The target is a DUF2510 domain-containing protein from Rhodococcus: MAVPLLLGGAGTIWKVRHDPSSAAAEVERASEAREMEAVRLASQQQRQDAERASRAASVPAIEASIKTMADEHAGKGLIDGSIISVTCSPVSGGSTDDLTESTTVFECFAATQDNGDGTKSGYKYHETMNWTTGKATYGLGAP

The starting binder is a nanobody: QVQLQESGGGLVQPGGSLRLSCAASGTTLSDLELGWYRQAPGKERELVASISGEYEFSYAESVEGRFTISRDNVKNTLYLQMNSLKPEDTAMYYCRDELRGSWGQGTQVTVSS

Predicted starting complex, target first:
Amino acid sequence: MAVPLLLGGAGTIWKVRHDPSSAAAEVERASEAREMEAVRLASQQQRQDAERASRAASVPAIEASIKTMADEHAGKGLIDGSIISVTCSPVSGGSTDDLTESTTVFECFAATQDNGDGTKSGYKYHETMNWTTGKATYGLGAP
Amino acid sequence: QVQLQESGGGLVQPGGSLRLSCAASGTTLSDLELGWYRQAPGKERELVASISGEYEFSYAESVEGRFTISRDNVKNTLYLQMNSLKPEDTAMYYCRDELRGSWGQGTQVTVSS
Repeated sequence: MAVPLLLGGAGTIWKVRHDPSSAAAEVERASEAREMEAVRLASQQQRQDAERASRAASVPAIEASIKTMADEHAGKGLIDGSIISVTCSPVSGGSTDDLTESTTVFECFAATQDNGDGTKSGYKYHETMNWTTGKATYGLGAP
Repeated sequence: QVQLQESGGGLVQPGGSLRLSCAASGTTLSDLELGWYRQAPGKERELVASISGEYEFSYAESVEGRFTISRDNVKNTLYLQMNSLKPEDTAMYYCRDELRGSWGQGTQVTVSS
């Protein structure tokens, strides 16, 4: 940039300053913005991982609620036998890892008989957990 | 003659999932008394899971809590949902209509890294 020559006052020719500190400030702000975005994305990933872990950690409570219901059914004679164990698994389309799903459908096996041949027999139960409300529906059989 | 056809097998990594399907041709599957069996190389065919009543089910202890047998009455299809798969689950899987004594041709499941 050149210092303006006096041109009879007609032009506003003025020296355009080369401002390297302004360019450096722009680079520094861009770098800081990228660092802040990386922190934001890492925090979002941590929250998603914690939610997945929280949902997976709910499975024992889901199994316990089914066991309570199955024990009650057995005591009333609605099913035969005593409850040895309850195991619940998500079925197709219902994973505790898929945070896009607001619900997960579990199918549960309430074992009542050890058959002595490496198999167990029992009854199917279901539980549909709504992760948004924390409410569940559940009962004997398929949903 | 009823013929059963399994599908959904394949190669999967440990910890993965597969869903097997079984459909009948020429007629419908029985409503109840259905099962899944598997046979690994050099081993006898073994029961994996079965439906014996509307609410009554059986599972091999090795798959309990990981596999789920179900029937879709609308699609007339028997399913086996297999979660948390292990190399030991590698086998040919067969569906069976126990009431008719019918077998499928099998679908291969291979669990390997």

The site is mostly β-strand. The binder's CDR2 loop and adjoining framework run alongside it, with Tyr55, Phe57, Tyr59 and Glu61 making backbone hydrogen bonds to target Lys124, Gly122, Lys120 and Gly118, respectively. Target Phe109 touches binder Phe57, Tyr59 and Glu64. Numbering is sequential along each chain, not by an antibody scheme.

All structures and binding changes here are computed, not measured in a laboratory. Each round mutates the parent, the best design so far.

## Round 1: positions 58 and 101

Is serine 58 to aspartate, with glycine 101 to glutamate, an upgrade over the parent for binding?

Prediction: Yes, an upgrade, and this becomes the parent. Asp58 keeps serine's hydrogen bond to target Ser121 but loses the packing there, while binder Glu64 gains packing on target Lys120. Position 101, in CDR3, makes no lasting contact before or after. Neither mutation can be credited alone.

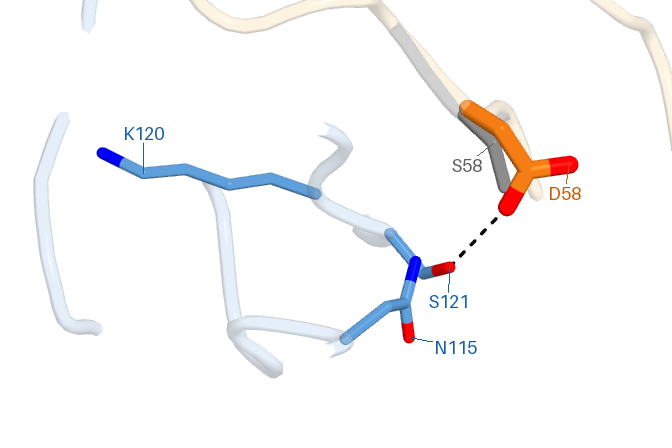
Serine 58 to aspartate near target Lys120 and Ser121, with the old side chain gray, the new orange and target residues blue. Each close-up shows one of several predicted models, with close polar atoms joined by dashes; the discussion ignores those that don't recur across predictions.

## Round 2: positions 57 and 59

Is phenylalanine 57 to histidine, with tyrosine 59 to aspartate, deleterious to binding?

Prediction: Yes, severely, and no reliable pose emerges. Both original rings rest on target Phe109, which more polar replacements probably cover poorly.

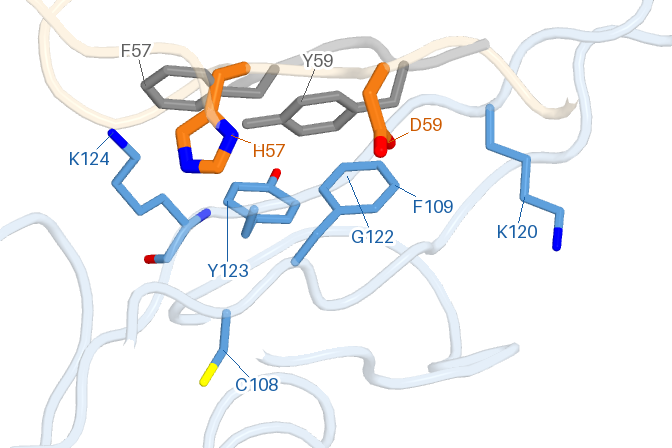
Phenylalanine 57 to histidine and tyrosine 59 to aspartate, overlaid on the parent's pose near target Phe109 and Lys124.

## Round 3: position 59

Following tyrosine 59 to aspartate alone, how does binding compare with the parent's?

Prediction: It is far worse, with no dependable pose. This mutation is enough by itself, plausibly because a short, charged side chain cannot replace a ring against target Phe109.

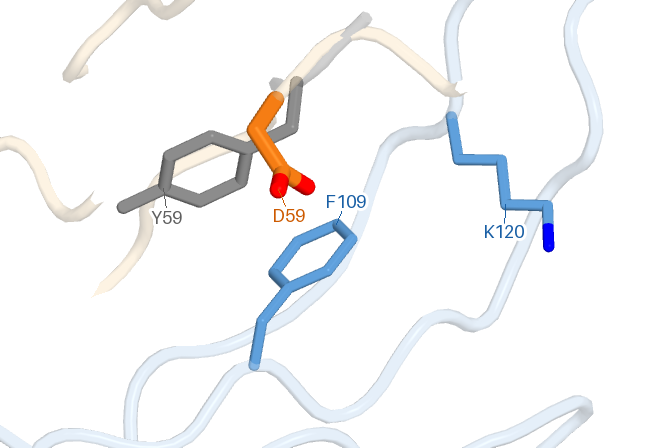
Tyrosine 59 to aspartate, overlaid on the parent's pose near target Phe109 and Lys120.

## Round 4: positions 57 and 59

Is phenylalanine 57 to lysine, with tyrosine 59 to arginine, an upgrade?

Prediction: No, a steep downgrade, and the pose is uncertain. Positive charges replace the rings on target Phe109 and may be repelled by target Lys120 and Lys124.

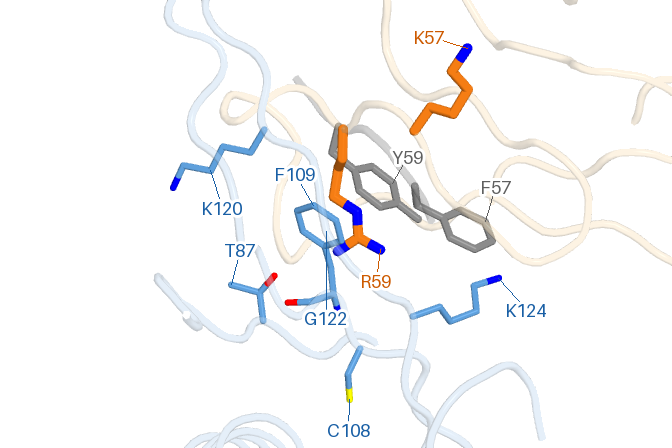
Phenylalanine 57 to lysine and tyrosine 59 to arginine, overlaid on the parent's pose near target Phe109, Lys120 and Lys124.

## Round 5: positions 57 and 59

Does phenylalanine 57 to proline, with tyrosine 59 to isoleucine, harm binding?

Prediction: Yes, greatly, leaving no trustworthy pose. Proline lacks an amide hydrogen and could disrupt backbone pairing with target Gly122, though isoleucine's share is unknown.

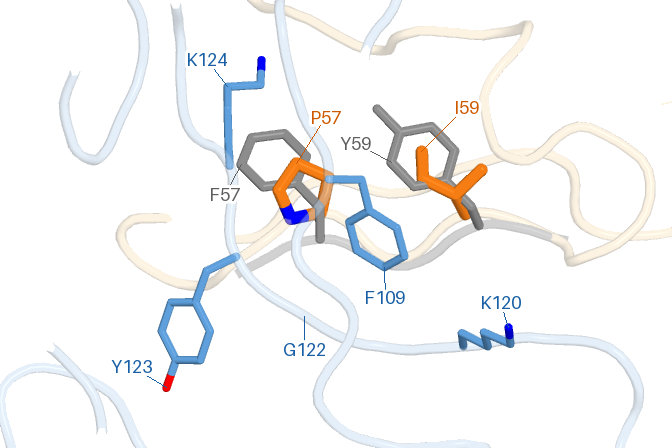
Phenylalanine 57 to proline and tyrosine 59 to isoleucine, overlaid on the parent's pose near target Phe109 and Gly122.

## Round 6: position 55

Following tyrosine 55 to tryptophan, how does the binder compare?

Prediction: It binds worse than the parent. Trp55 keeps the backbone bond to target Lys124 and packing on Leu140, but loses touch with Gly141. The larger ring may fit awkwardly.

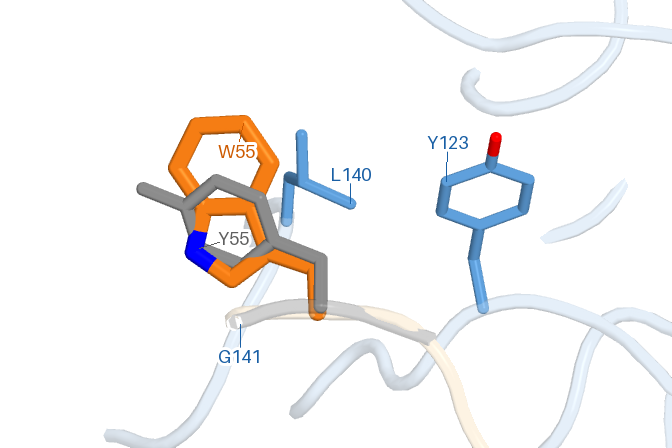
Tyrosine 55 to tryptophan near target Tyr123, Leu140 and Gly141.

## Round 7: positions 58 and 59

Is aspartate 58 to isoleucine, with tyrosine 59 to leucine, an upgrade?

Prediction: No, a sideways move, so the parent stays. Ile58 trades the hydrogen bond to target Ser121 for packing on Thr119. Leu59 preserves the contact with target Phe109 and the backbone bond to Lys120, suggesting that a nonpolar side chain can stand in for the ring.

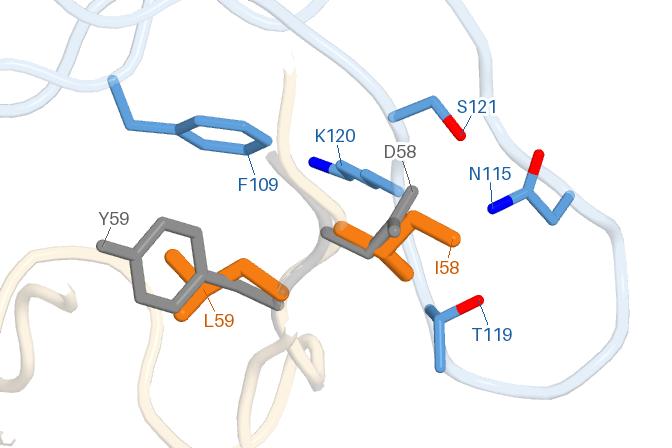
Tyrosine 59 to leucine and aspartate 58 to isoleucine near target Phe109, Thr119 and Ser121.

## Round 8: positions 58 and 59

Is aspartate 58 to glutamate, with tyrosine 59 to aspartate, deleterious?

Prediction: Yes, strongly, with no reliable pose. A longer acid at 58 fails to rescue Asp59, which again removes the ring from target Phe109.

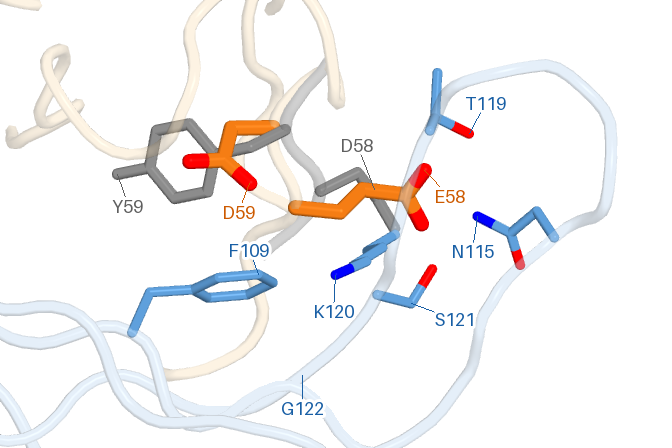
Tyrosine 59 to aspartate and aspartate 58 to glutamate, overlaid on the parent's pose near target Phe109 and Ser121.

## Round 9: positions 55 and 59

With tyrosine 55 and tyrosine 59 both changed to phenylalanine, how does binding compare?

Prediction: It is weaker than the parent's. Only the hydroxyls go, and both residues keep their packing and backbone bonds, so the contacts do not explain the decline.

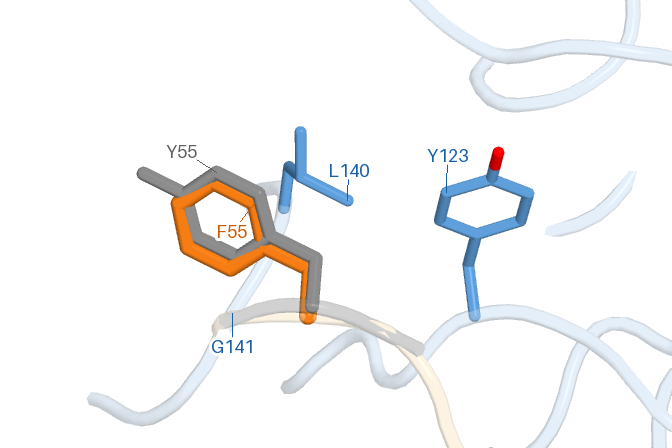
Tyrosine 55 to phenylalanine near target Tyr123, Leu140 and Gly141.

## Round 10: position 57

Is phenylalanine 57 to threonine an upgrade?

Prediction: Yes, and it becomes the parent. Like phenylalanine, Thr57 packs on target Phe109 and Lys124 and pairs its backbone with Gly122. Binder Asp58 gains packing on target Ser121. Threonine's β-branched shape favors strands, which may help it settle against the target's backbone.

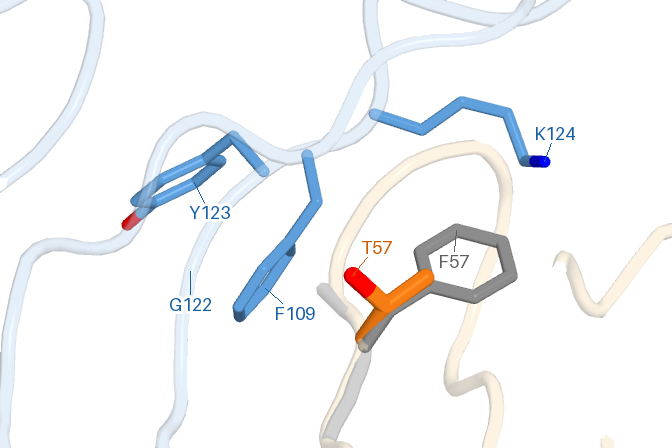
Phenylalanine 57 to threonine near target Phe109, Gly122 and Lys124.

## Round 11: position 58

Is aspartate 58 to glutamate deleterious?

Prediction: No, it is neutral, and Asp58 stays. The longer side chain leaves target Ser121 to hydrogen-bond with Asn115 and Thr119 and pack on the latter. It also approaches target Asp117, whose like charge may offset those gains.

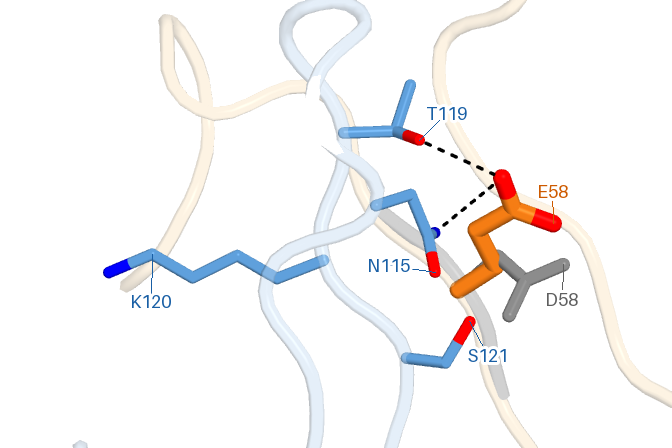
Aspartate 58 to glutamate near target Asn115, Thr119 and Ser121.

## Round 12: positions 58 and 59

Following aspartate 58 to serine and tyrosine 59 to aspartate, how does the binder fare?

Prediction: It binds far worse than the parent, without a credible pose. Serine bonds to target Ser121 in the starting design, so Asp59 beside target Phe109 is the likelier cause.

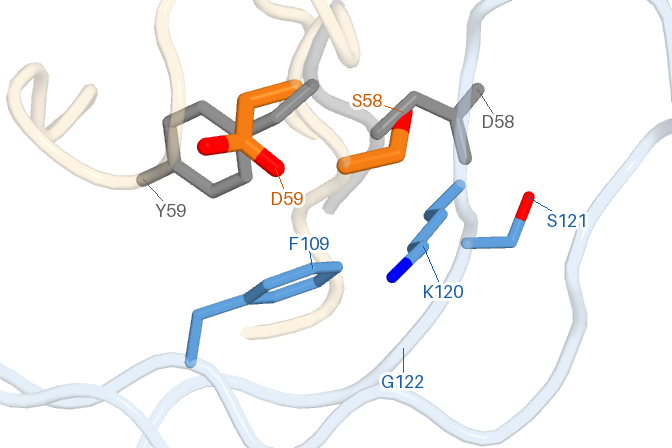
Tyrosine 59 to aspartate and aspartate 58 to serine, overlaid on the parent's pose near target Phe109 and Ser121.

## Round 13: position 55

Is tyrosine 55 to threonine an upgrade?

Prediction: No, a sideways move that is not kept. In this parent, Tyr55 packs on target Tyr123, Leu140 and Gly141. Threonine retains only Leu140 and the backbone bond to Lys124, which apparently suffice.

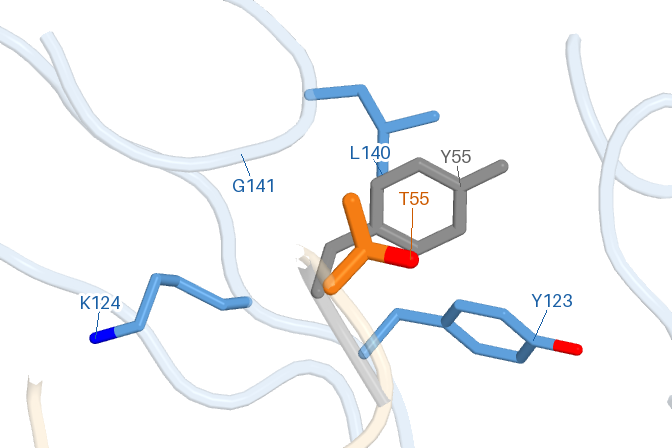
Tyrosine 55 to threonine near target Tyr123, Lys124, Leu140 and Gly141.

## Round 14: positions 55 and 58

Does tyrosine 55 to valine, with aspartate 58 to valine, harm binding?

Prediction: No, the pair is neutral, and the parent stands. Val55 loses target Gly141 but holds Tyr123, Leu140 and the backbone bond. Val58 gives up its hydrogen bond while packing on target Thr119 and Ser121. Both positions seem to accept modest nonpolar side chains.

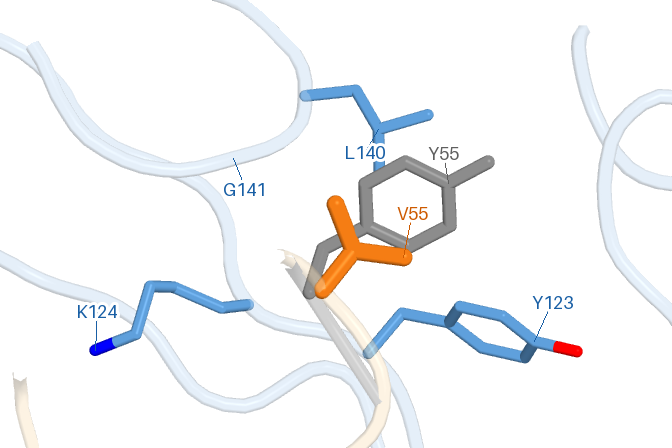
Tyrosine 55 to valine near target Tyr123, Leu140 and Gly141.

## Round 15: position 55

Following tyrosine 55 to aspartate, how does binding compare?

Prediction: It is much worse, and no convincing pose forms. Since similarly sized threonine is tolerated, the likely problem is charge against target Leu140 and Tyr123.

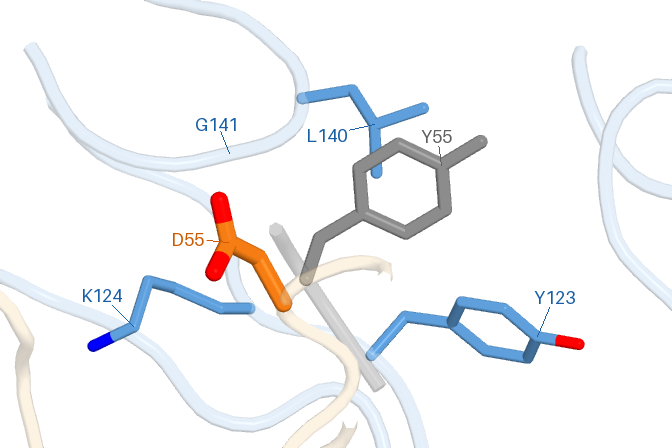
Tyrosine 55 to aspartate, overlaid on the parent's pose near target Tyr123 and Leu140.

## Round 16: position 57

Is threonine 57 to lysine an upgrade?

Prediction: No, a large downgrade with no reliable pose. Threonine fits against target Phe109 and Lys124, where a long, positive side chain may suffer crowding and repulsion.

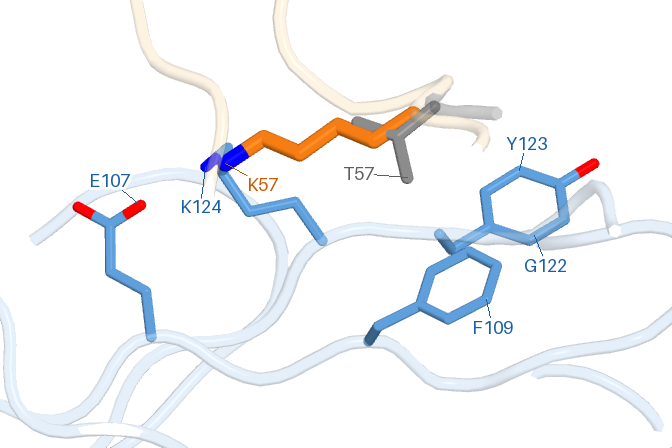
Threonine 57 to lysine, overlaid on the parent's pose near target Phe109 and Lys124.

## Round 17: positions 54 and 59

Is glutamate 54 to glutamine, with tyrosine 59 to lysine, deleterious?

Prediction: Yes, severely. The binder adopts another pose, in which neither residue keeps a stable contact. Glu54 only grazes target Lys124 in the parent, so losing Tyr59 from target Phe109 probably matters more.

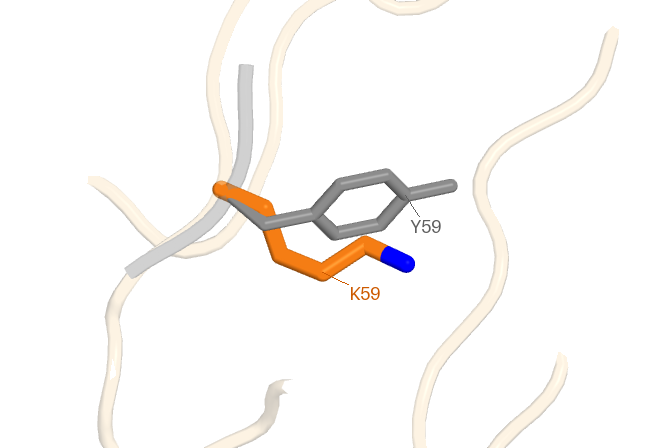
Tyrosine 59 to lysine, with the old binder overlaid on the new pose and no target residue near enough to draw.

## What the target wants

The best design comes from round 10 and carries Thr57, Asp58 and Glu101: QVQLQESGGGLVQPGGSLRLSCAASGTTLSDLELGWYRQAPGKERELVASISGEYETDYAESVEGRFTISRDNVKNTLYLQMNSLKPEDTAMYYCRDELRESWGQGTQVTVSS

It is predicted to bind far better than the starting nanobody, with a confidently modelled interface.

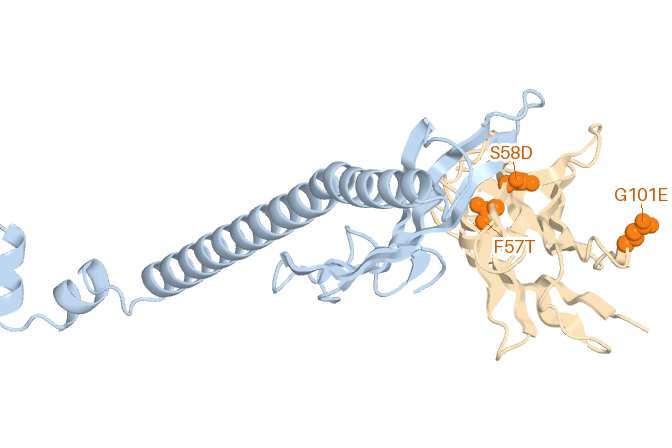
The final complex, with the target pale blue, the binder pale orange and side chains changed from the start as orange spheres.

The predictions favor preserving the backbone pairing of binder positions 55, 57, 59 and 61 with the target stretch from Gly118 to Lys124. Against target Phe109, they prefer threonine to phenylalanine at 57 and support tyrosine at 59, where leucine is tolerated alongside Ile58. Position 55 suits an uncharged side chain against target Leu140: tyrosine, threonine or valine. Position 58 is permissive, accepting acidic or nonpolar residues.

The modelled framework contacts, never mutated here, include Glu64's salt bridge to target Lys120 and the packing of Thr68 and Gln81 on target Val91.

The predictions argue against tryptophan at 55, phenylalanine at both 55 and 59, and proline at 57 paired with isoleucine at 59. Above all, they favor keeping charge away from 55, 57 and 59, since every variant with a charged residue there is predicted to bind far worse.